# A nanobody on a Bacillus ImmA/IrrE metallo-endopeptidase

The starting design was a 126-residue nanobody that sat against its target, an ImmA/IrrE family metallo-endopeptidase from Bacillus, mainly through its CDR3 loop. Every structure and outcome here came from a prediction, not an experiment.

Target sequence, possibly a single domain: MIFLIMGDITETVSKLKSRFKSTDPFFIANKLGIITIHEDLGNTLGYYSKHFRTKFIHINEKVSEKSSFFVCAHELGHIPFHKLKYF

Starting nanobody: QVQLVESGGGLVQAGGSLRLSCAASGNISSNSELGWYRQTPGSQRELVATIGSYGNSWAGNTNYVDSVKGRFTISGDNAKNTVYLQMSSLKPEDTAVYYCNLLNLDFDIMTLDDYWGQGTQVTVSS

In silico complex, binder last:
Amino acid sequence: MIFLIMGDITETVSKLKSRFKSTDPFFIANKLGIITIHEDLGNTLGYYSKHFRTKFIHINEKVSEKSSFFVCAHELGHIPFHKLKYF
Amino acid sequence: QVQLVESGGGLVQAGGSLRLSCAASGNISSNSELGWYRQTPGSQRELVATIGSYGNSWAGNTNYVDSVKGRFTISGDNAKNTVYLQMSSLKPEDTAVYYCNLLNLDFDIMTLDDYWGQGTQVTVSS
Repeated sequence: MIFLIMGDITETVSKLKSRFKSTDPFFIANKLGIITIHEDLGNTLGYYSKHFRTKFIHINEKVSEKSSFFVCAHELGHIPFHKLKYF
Repeated sequence: QVQLVESGGGLVQAGGSLRLSCAASGNISSNSELGWYRQTPGSQRELVATIGSYGNSWAGNTNYVDSVKGRFTISGDNAKNTVYLQMSSLKPEDTAVYYCNLLNLDFDIMTLDDYWGQGTQVTVSS
């Protein structure tokens, strides 16, 4: 449901849902070794970052649980498709 | 720009009821979240209740802080673009300035805009 808004992100997220047999973006992030951080991001809903070998999804702490699921799913869609095969 | 106008505050005896209103106007997204917060002097604002919009309708998920569950109800009126906080069984500890907050979410560019009303005083006398 939340994953239906973004075309390119939806395709990547759809492949992740099938791979991990889950619709929970936080479960998928955990399985991919991505650390999720809820913090004050001002006017930014969320972003993806990488520091050395560790990947992070940052989520604005102001949003509801429902919106945080969408933010997490949106940021998972930034993972290049060719990298999905290494998980 | 979004404008929020609160109303409905006042003085009420313990056990009484009040209905707060938050009228919203301007560019409100279909993915917005509205919350009532309250603040006493010397304290940070505390969340009281939230409601989300869905399909341009204030009928999304509601959440309440434990101290108001069963006594307060948050609801929306889409025709007036207004969200209400119905407060019942009021206690002296509910005395505070109540603020309406709107988060206007834009998932296309991953931003939010945070808007606040000026507040309305609720005073519950014993």

Numbering runs sequentially along each chain rather than following an antibody scheme. The binder's Leu105, Phe107, Met110 and Leu112 gathered around the target's Leu45, with Phe107 also reaching target Phe70 and Val71. Binder Asp114 formed a salt bridge with target Lys62, while Glu33 in CDR1 hydrogen-bonded to target Ser64 and Ser67. Each step modified the parent sequence, the best design up to that point.

## CDR3 and the patch around target Leu45

Step 1 combined Phe107Gln, Met110Asn and Thr111Ser, and the binder was predicted to fall far short of the parent sequence. It could not be placed reliably on the target. In CDR3, Phe107 and Met110 had both covered target Leu45 and Val71, whereas Thr111 only grazed the surface. Polar amides probably suited that greasy patch poorly, though no single replacement could be blamed.

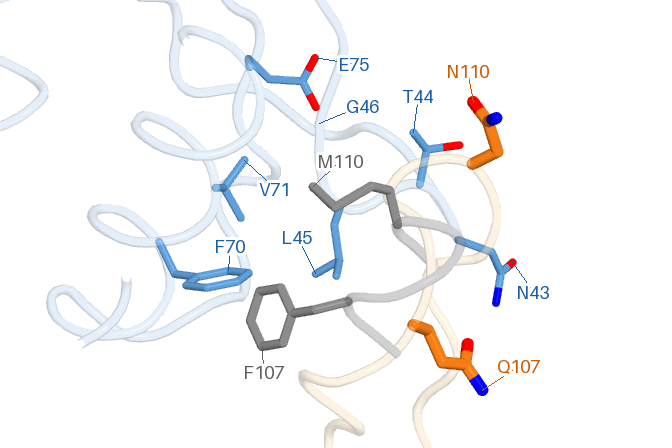
Met110Asn and Phe107Gln laid onto the parent's pose near target Leu45, Phe70 and Val71, with old side chains gray, new ones orange and target residues blue. Here and below, any dashes link polar atoms that lie close in one sampled model; the text follows the consensus of the predictions, so the two can differ.

## CDR1 and CDR2 beside target Ser64 and Ser67

In step 2, the Tyr54Phe variant was predicted to engage the target about as strongly as the parent sequence. This CDR2 tyrosine had only brushed target Lys66, and phenylalanine made no lasting contact. The hydroxyl apparently contributed little in this design.

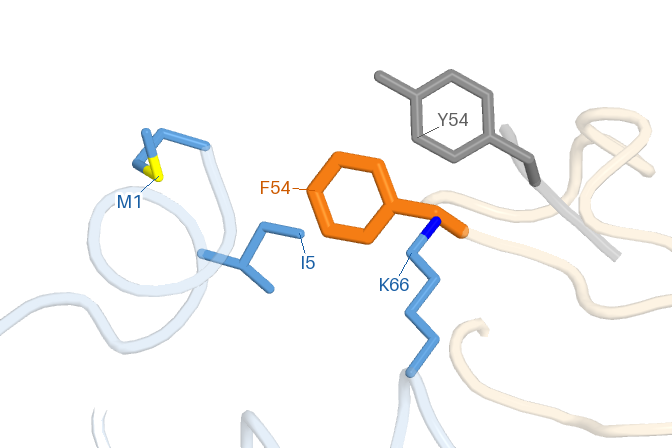
Tyr54Phe with target Met1, Ile5 and Lys66.

Step 3, Glu33Gln, reduced predicted binding. Glutamine kept the hydrogen bond to the backbone of target Ser64 and added one to that of Lys62, but lost those to the Ser64 and Ser67 side chains. A charged carboxylate was probably the better acceptor for these hydroxyls.

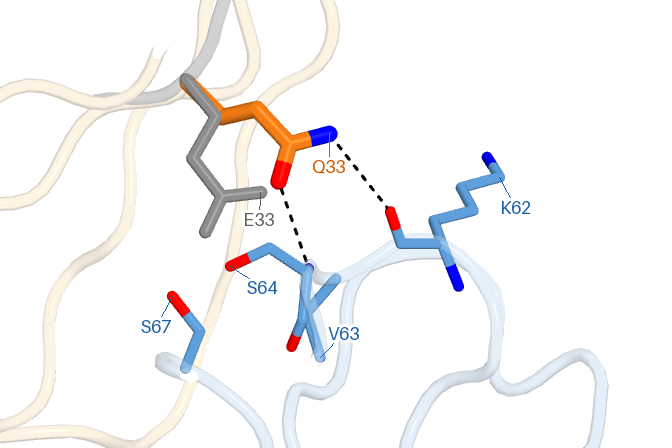
Glu33Gln with target Lys62, Ser64 and Ser67.

With Asn31Phe in step 4, the binder outperformed the parent sequence in the prediction. Neither residue at this CDR1 position held a stable contact, but binder Tyr54 gained hydrogen bonds to target Ser64 and Ser67 and settled against Phe70. The benefit may therefore have been indirect, through the arrangement of the loops. Phe31 was carried forward.

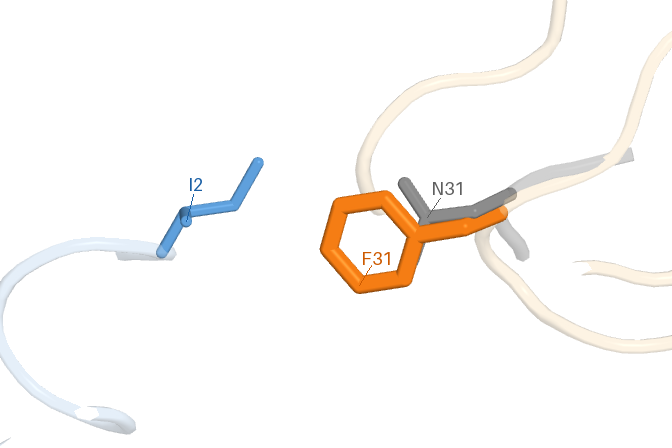
Asn31Phe with target Ile2.

## The region around target Lys62 and Lys66

The Asp114Glu variant of step 5 was expected to bind far less strongly than the parent sequence. Aspartate had paired with target Lys62 from the end of CDR3, and with glutamate no dependable binding mode emerged. Because the charge was unchanged, the contacts did not explain so large a drop.

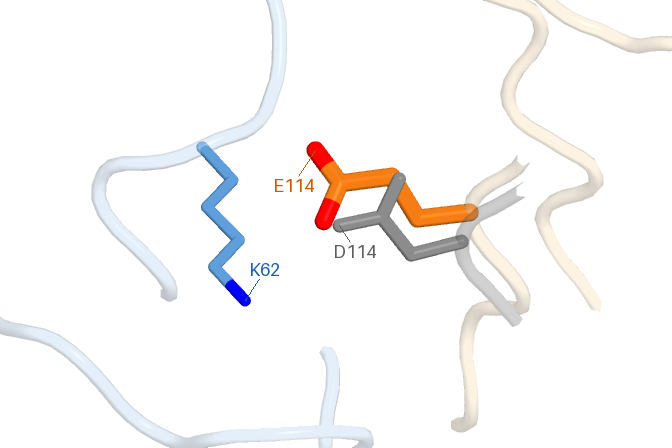
Asp114Glu with target Lys62.

Step 6 brought together Gly52Ile, Leu105Met, Asp108Gly and Asp114Glu, which improved predicted binding. In CDR2, Ile52 leaned on target Lys66, where glycine had offered nothing. Met105 kept hold of target Leu45 and added Ser67, while position 108 stayed out of contact. Glu114 now made the salt bridge to target Lys62, so glutamate was acceptable in this setting.

Binder Leu103 also reached target Val63 and Phe107 reached His74, although Tyr54 lost its serine hydrogen bonds. Broader packing may have outweighed that loss. All four replacements were kept, with the credit undivided.

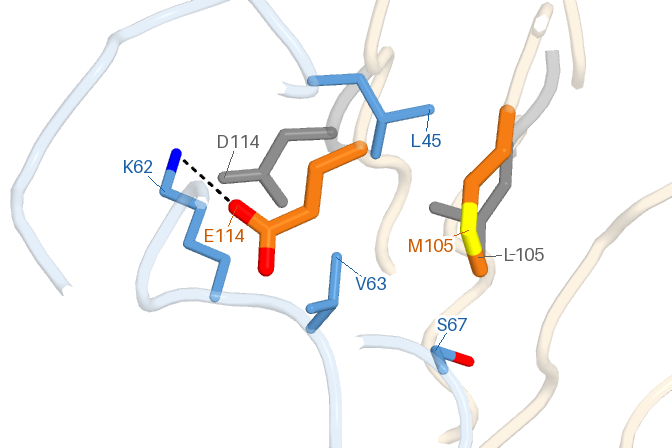
Leu105Met and Asp114Glu with target Leu45, Lys62, Val63 and Ser67.

## The CDR3 backbone along target Asn43 to Gly46

Step 7 tried Ile52Ala, Met110Asn and Asp113Ser, and the modelled binder performed much like the parent sequence, which stayed in place. Ala52 gave up target Lys66, and Ser113 lost a hydrogen bond to target Asn43. Asn110 shed methionine's packing but kept the backbone pairing with target Leu45 and bonded to the Gly46 backbone. Binder Tyr54 regained target Lys66 and Ser67, perhaps compensating. Since Asn110 was tolerated here, Phe107Gln became the likelier suspect in step 1.

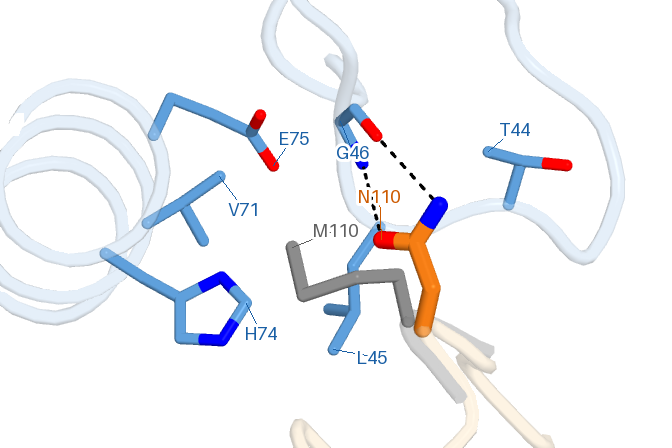
Met110Asn with target Leu45, Gly46 and His74.

In step 8, the variant carrying Asp106Leu, Phe107Thr, Met110Tyr and Leu112Tyr was predicted to engage the target far more weakly, and its position was uncertain. Asp106 had been marginal, but Phe107 had spanned target Ile5, Leu45, Phe70, Val71 and His74, a surface threonine was probably too small to cover. The tyrosines may also have crowded the stretch where binder Met110 and Leu112 had paired with the target's backbone.

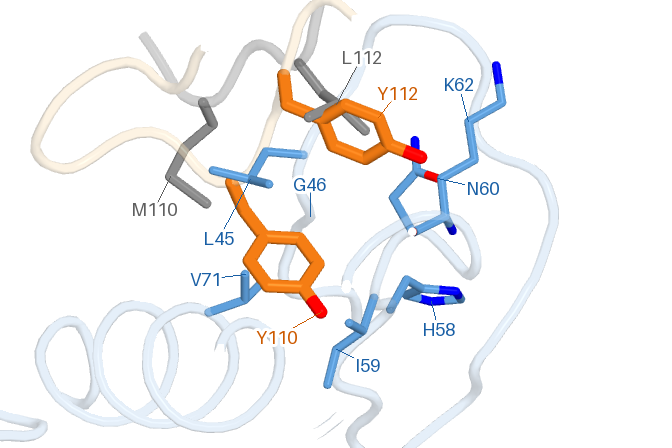
Met110Tyr and Leu112Tyr laid onto the parent's pose near target Leu45, Asn60, Lys62 and Val71.

## CDR1 and CDR2 around target Ile5 and Phe70

Step 9, with Ile28Leu, Tyr54Ile and Leu112Phe, strengthened predicted binding. Position 28 in CDR1 touched nothing consistently, before or after. Tyr54 had by then only skimmed target Met1, whereas Ile54 nestled against target Ile5 and Phe70, a natural match for a branched hydrocarbon. Phe112 preserved the backbone pairing with target Asn43 and lay against Asn43, Leu45 and Lys62, giving up Asn60 and Val63. Binder Met105 shifted from target Ser67 to Val63. The new hydrophobic contacts plausibly helped, and the three replacements were adopted together.

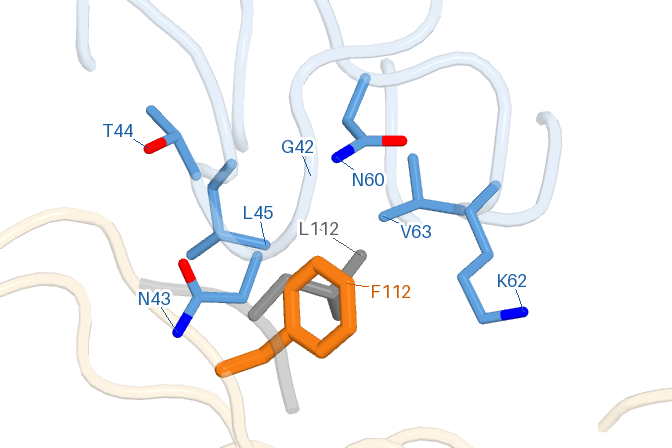
Leu112Phe with target Asn43, Leu45 and Lys62.

Given Ser29Arg in step 10, the binder was computed to perform like the parent sequence. Neither side chain at this CDR1 position engaged the target, so the added charge apparently had no partner. Serine stayed.

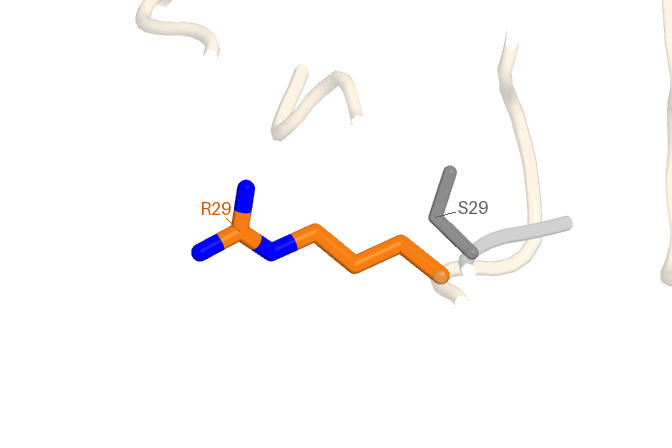
Ser29Arg, with no target residue close enough to draw.

## Binder position 52 and the target helix

In step 11, the Ile52Gly variant was predicted to bind far less strongly than the parent sequence. Isoleucine had rested on target Lys66 and Ser67, and without it the binder found no convincing placement. Early designs had managed with glycine, and alanine had passed in step 7, but those all had Tyr54. The interface may have come to depend on Ile52 once that tyrosine was gone.

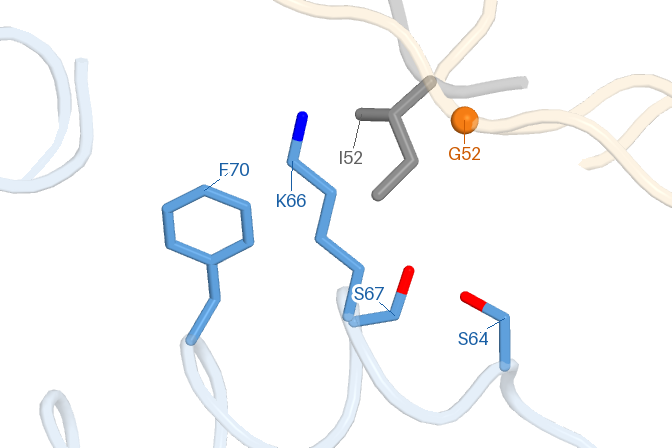
Ile52Gly with target Ser64, Lys66, Ser67 and Phe70.

Step 12 combined Ile52Leu, Leu103Met, Met105Lys and Phe112Asn, sharply reducing predicted binding and leaving the pose unresolved. Binder Leu103 had contacted target Lys62 and Val63, while Met105 and Phe112 had both covered Leu45. Putting a charge and an amide on that hydrophobic surface was a plausible cause. The milder changes at 52 and 103 could not be judged separately.

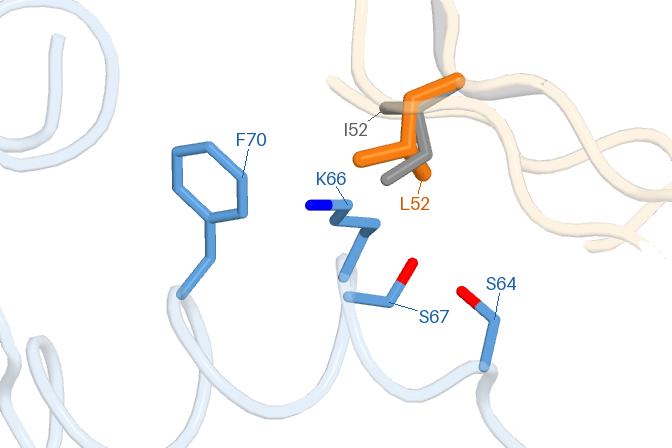
Ile52Leu laid onto the parent's pose near target Lys66, Ser67 and Phe70.

## The edges and center of the loops

With Ile109Arg in step 13, the binder was predicted to match the parent sequence, which was retained. Although it lay within CDR3, position 109 made no sustained contact with either side chain. Target Ile5 simply exchanged binder Ile54 for Phe107 as a partner.

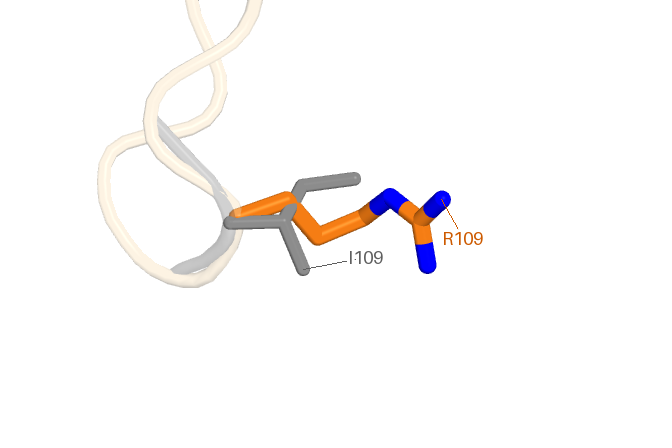
Ile109Arg, with no target residue near enough to show.

The step 14 variant, with Ser29Arg, Ser32Asn and Ile109Arg, was expected to engage the target about as well as the parent sequence and was not adopted. None of these positions gripped the target before or after. Binder Ile54 lost target Ile5 and Phe107 lost Met6, suggesting that those peripheral contacts were dispensable.

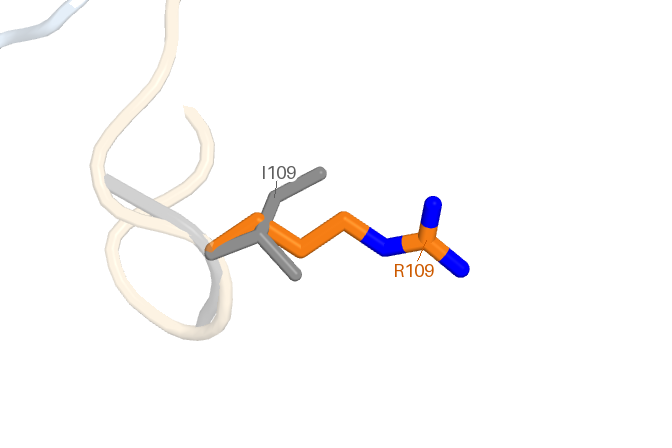
Ile109Arg, with no target residue within drawing range.

Step 15 made Leu28Ile, Phe31Ile and Ile52Gly, and predicted binding dropped steeply. Position 28 remained out of contact. In the parent sequence, Phe31 now lay against target Ile5 and Phe70, but the smaller Ile31 only grazed Ile2. Gly52 again forfeited target Lys66 and Ser67. That replacement had been very costly alone, so the share due to Phe31Ile was unclear.

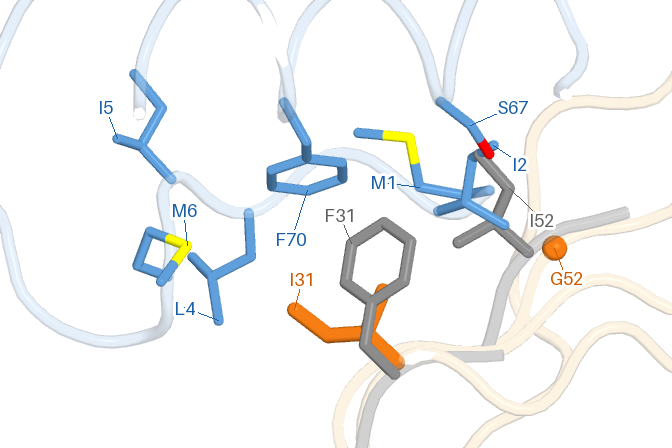
Ile52Gly and Phe31Ile with target Ile2, Ile5, Ser67 and Phe70.

In step 16, Leu103Gly, Phe107Tyr, Met110Leu and Phe112Tyr left the binder far behind the parent sequence in the prediction, with no trustworthy docking. Glycine removed the side chain that had met target Lys62 and Val63. The tyrosines brought hydroxyls to the rings covering target Leu45, and leucine put a branch where flexible Met110 had fitted against Gly46 and His74. Any of these could have contributed.

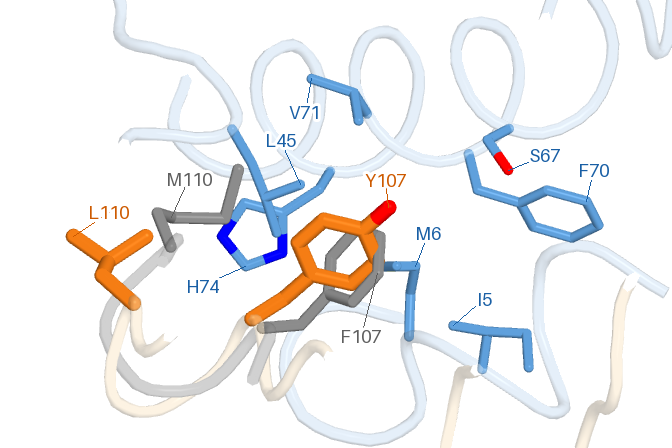
Phe107Tyr and Met110Leu laid onto the parent's pose near target Leu45, Phe70, Val71 and His74.

In step 17, the Asn56Gly variant was modelled as binding about as strongly as the parent sequence, so asparagine remained. This CDR2 position had no persistent contact either way. The contacts of binder Ile54 with target Ile5 and of Phe107 with Met6 again slipped without evident cost.

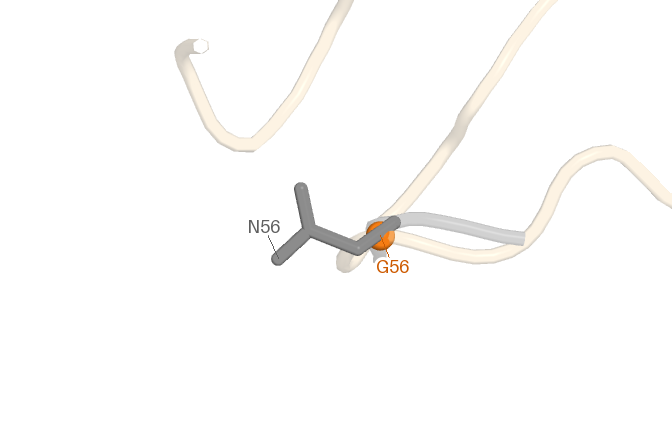
Asn56Gly, with no target residue close enough to appear.

## The whole interface

The best design was the one from step 9, carrying Ile28Leu, Asn31Phe, Gly52Ile, Tyr54Ile, Leu105Met, Asp108Gly, Leu112Phe and Asp114Glu. It was predicted to bind far better than the start, with a confidently modelled interface.

Final nanobody: QVQLVESGGGLVQAGGSLRLSCAASGNLSSFSELGWYRQTPGSQRELVATIISIGNSWAGNTNYVDSVKGRFTISGDNAKNTVYLQMSSLKPEDTAVYYCNLLNMDFGIMTFDEYWGQGTQVTVSS

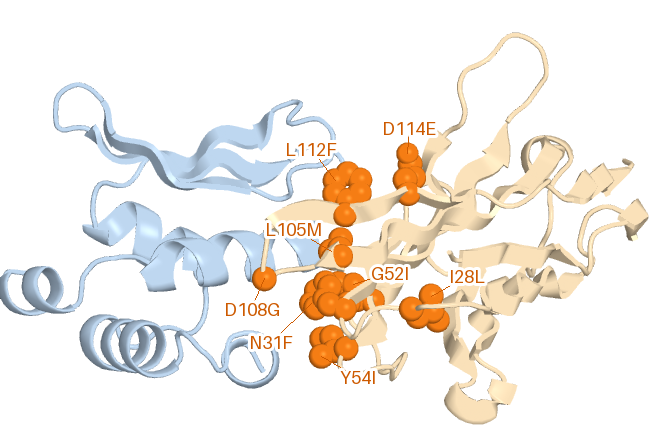
The final complex, with the target pale blue, the binder pale orange and side chains that differ from the start as orange spheres.

The predictions favored a hydrophobic CDR3 over the target's Leu45, Val63, Phe70, Val71 and His74. Binder Phe107 was its center, supported by Leu103, Met105, Met110 and Phe112, while the backbone at 110 and 112 paired with target Leu45 and Asn43. Beside it, they favored binder Ile52 against target Lys66 and Ser67, and nonpolar Phe31 and Ile54 over target Ile5 and Phe70.

The preferred polar anchors were glutamate at binder position 33, facing the target's serines, and an acid at 114, facing Lys62, with its best length depending on the surrounding sequence. Binder positions 29, 32, 56 and 109 tolerated the changes tried but gained nothing.

The predictions argued against neutralizing Glu33, stripping the side chain from position 52 in the final design, or putting several polar groups into the CDR3 core at once. Every variant that replaced Phe107 fared far worse, though always alongside other changes, so keeping that ring was the safest reading.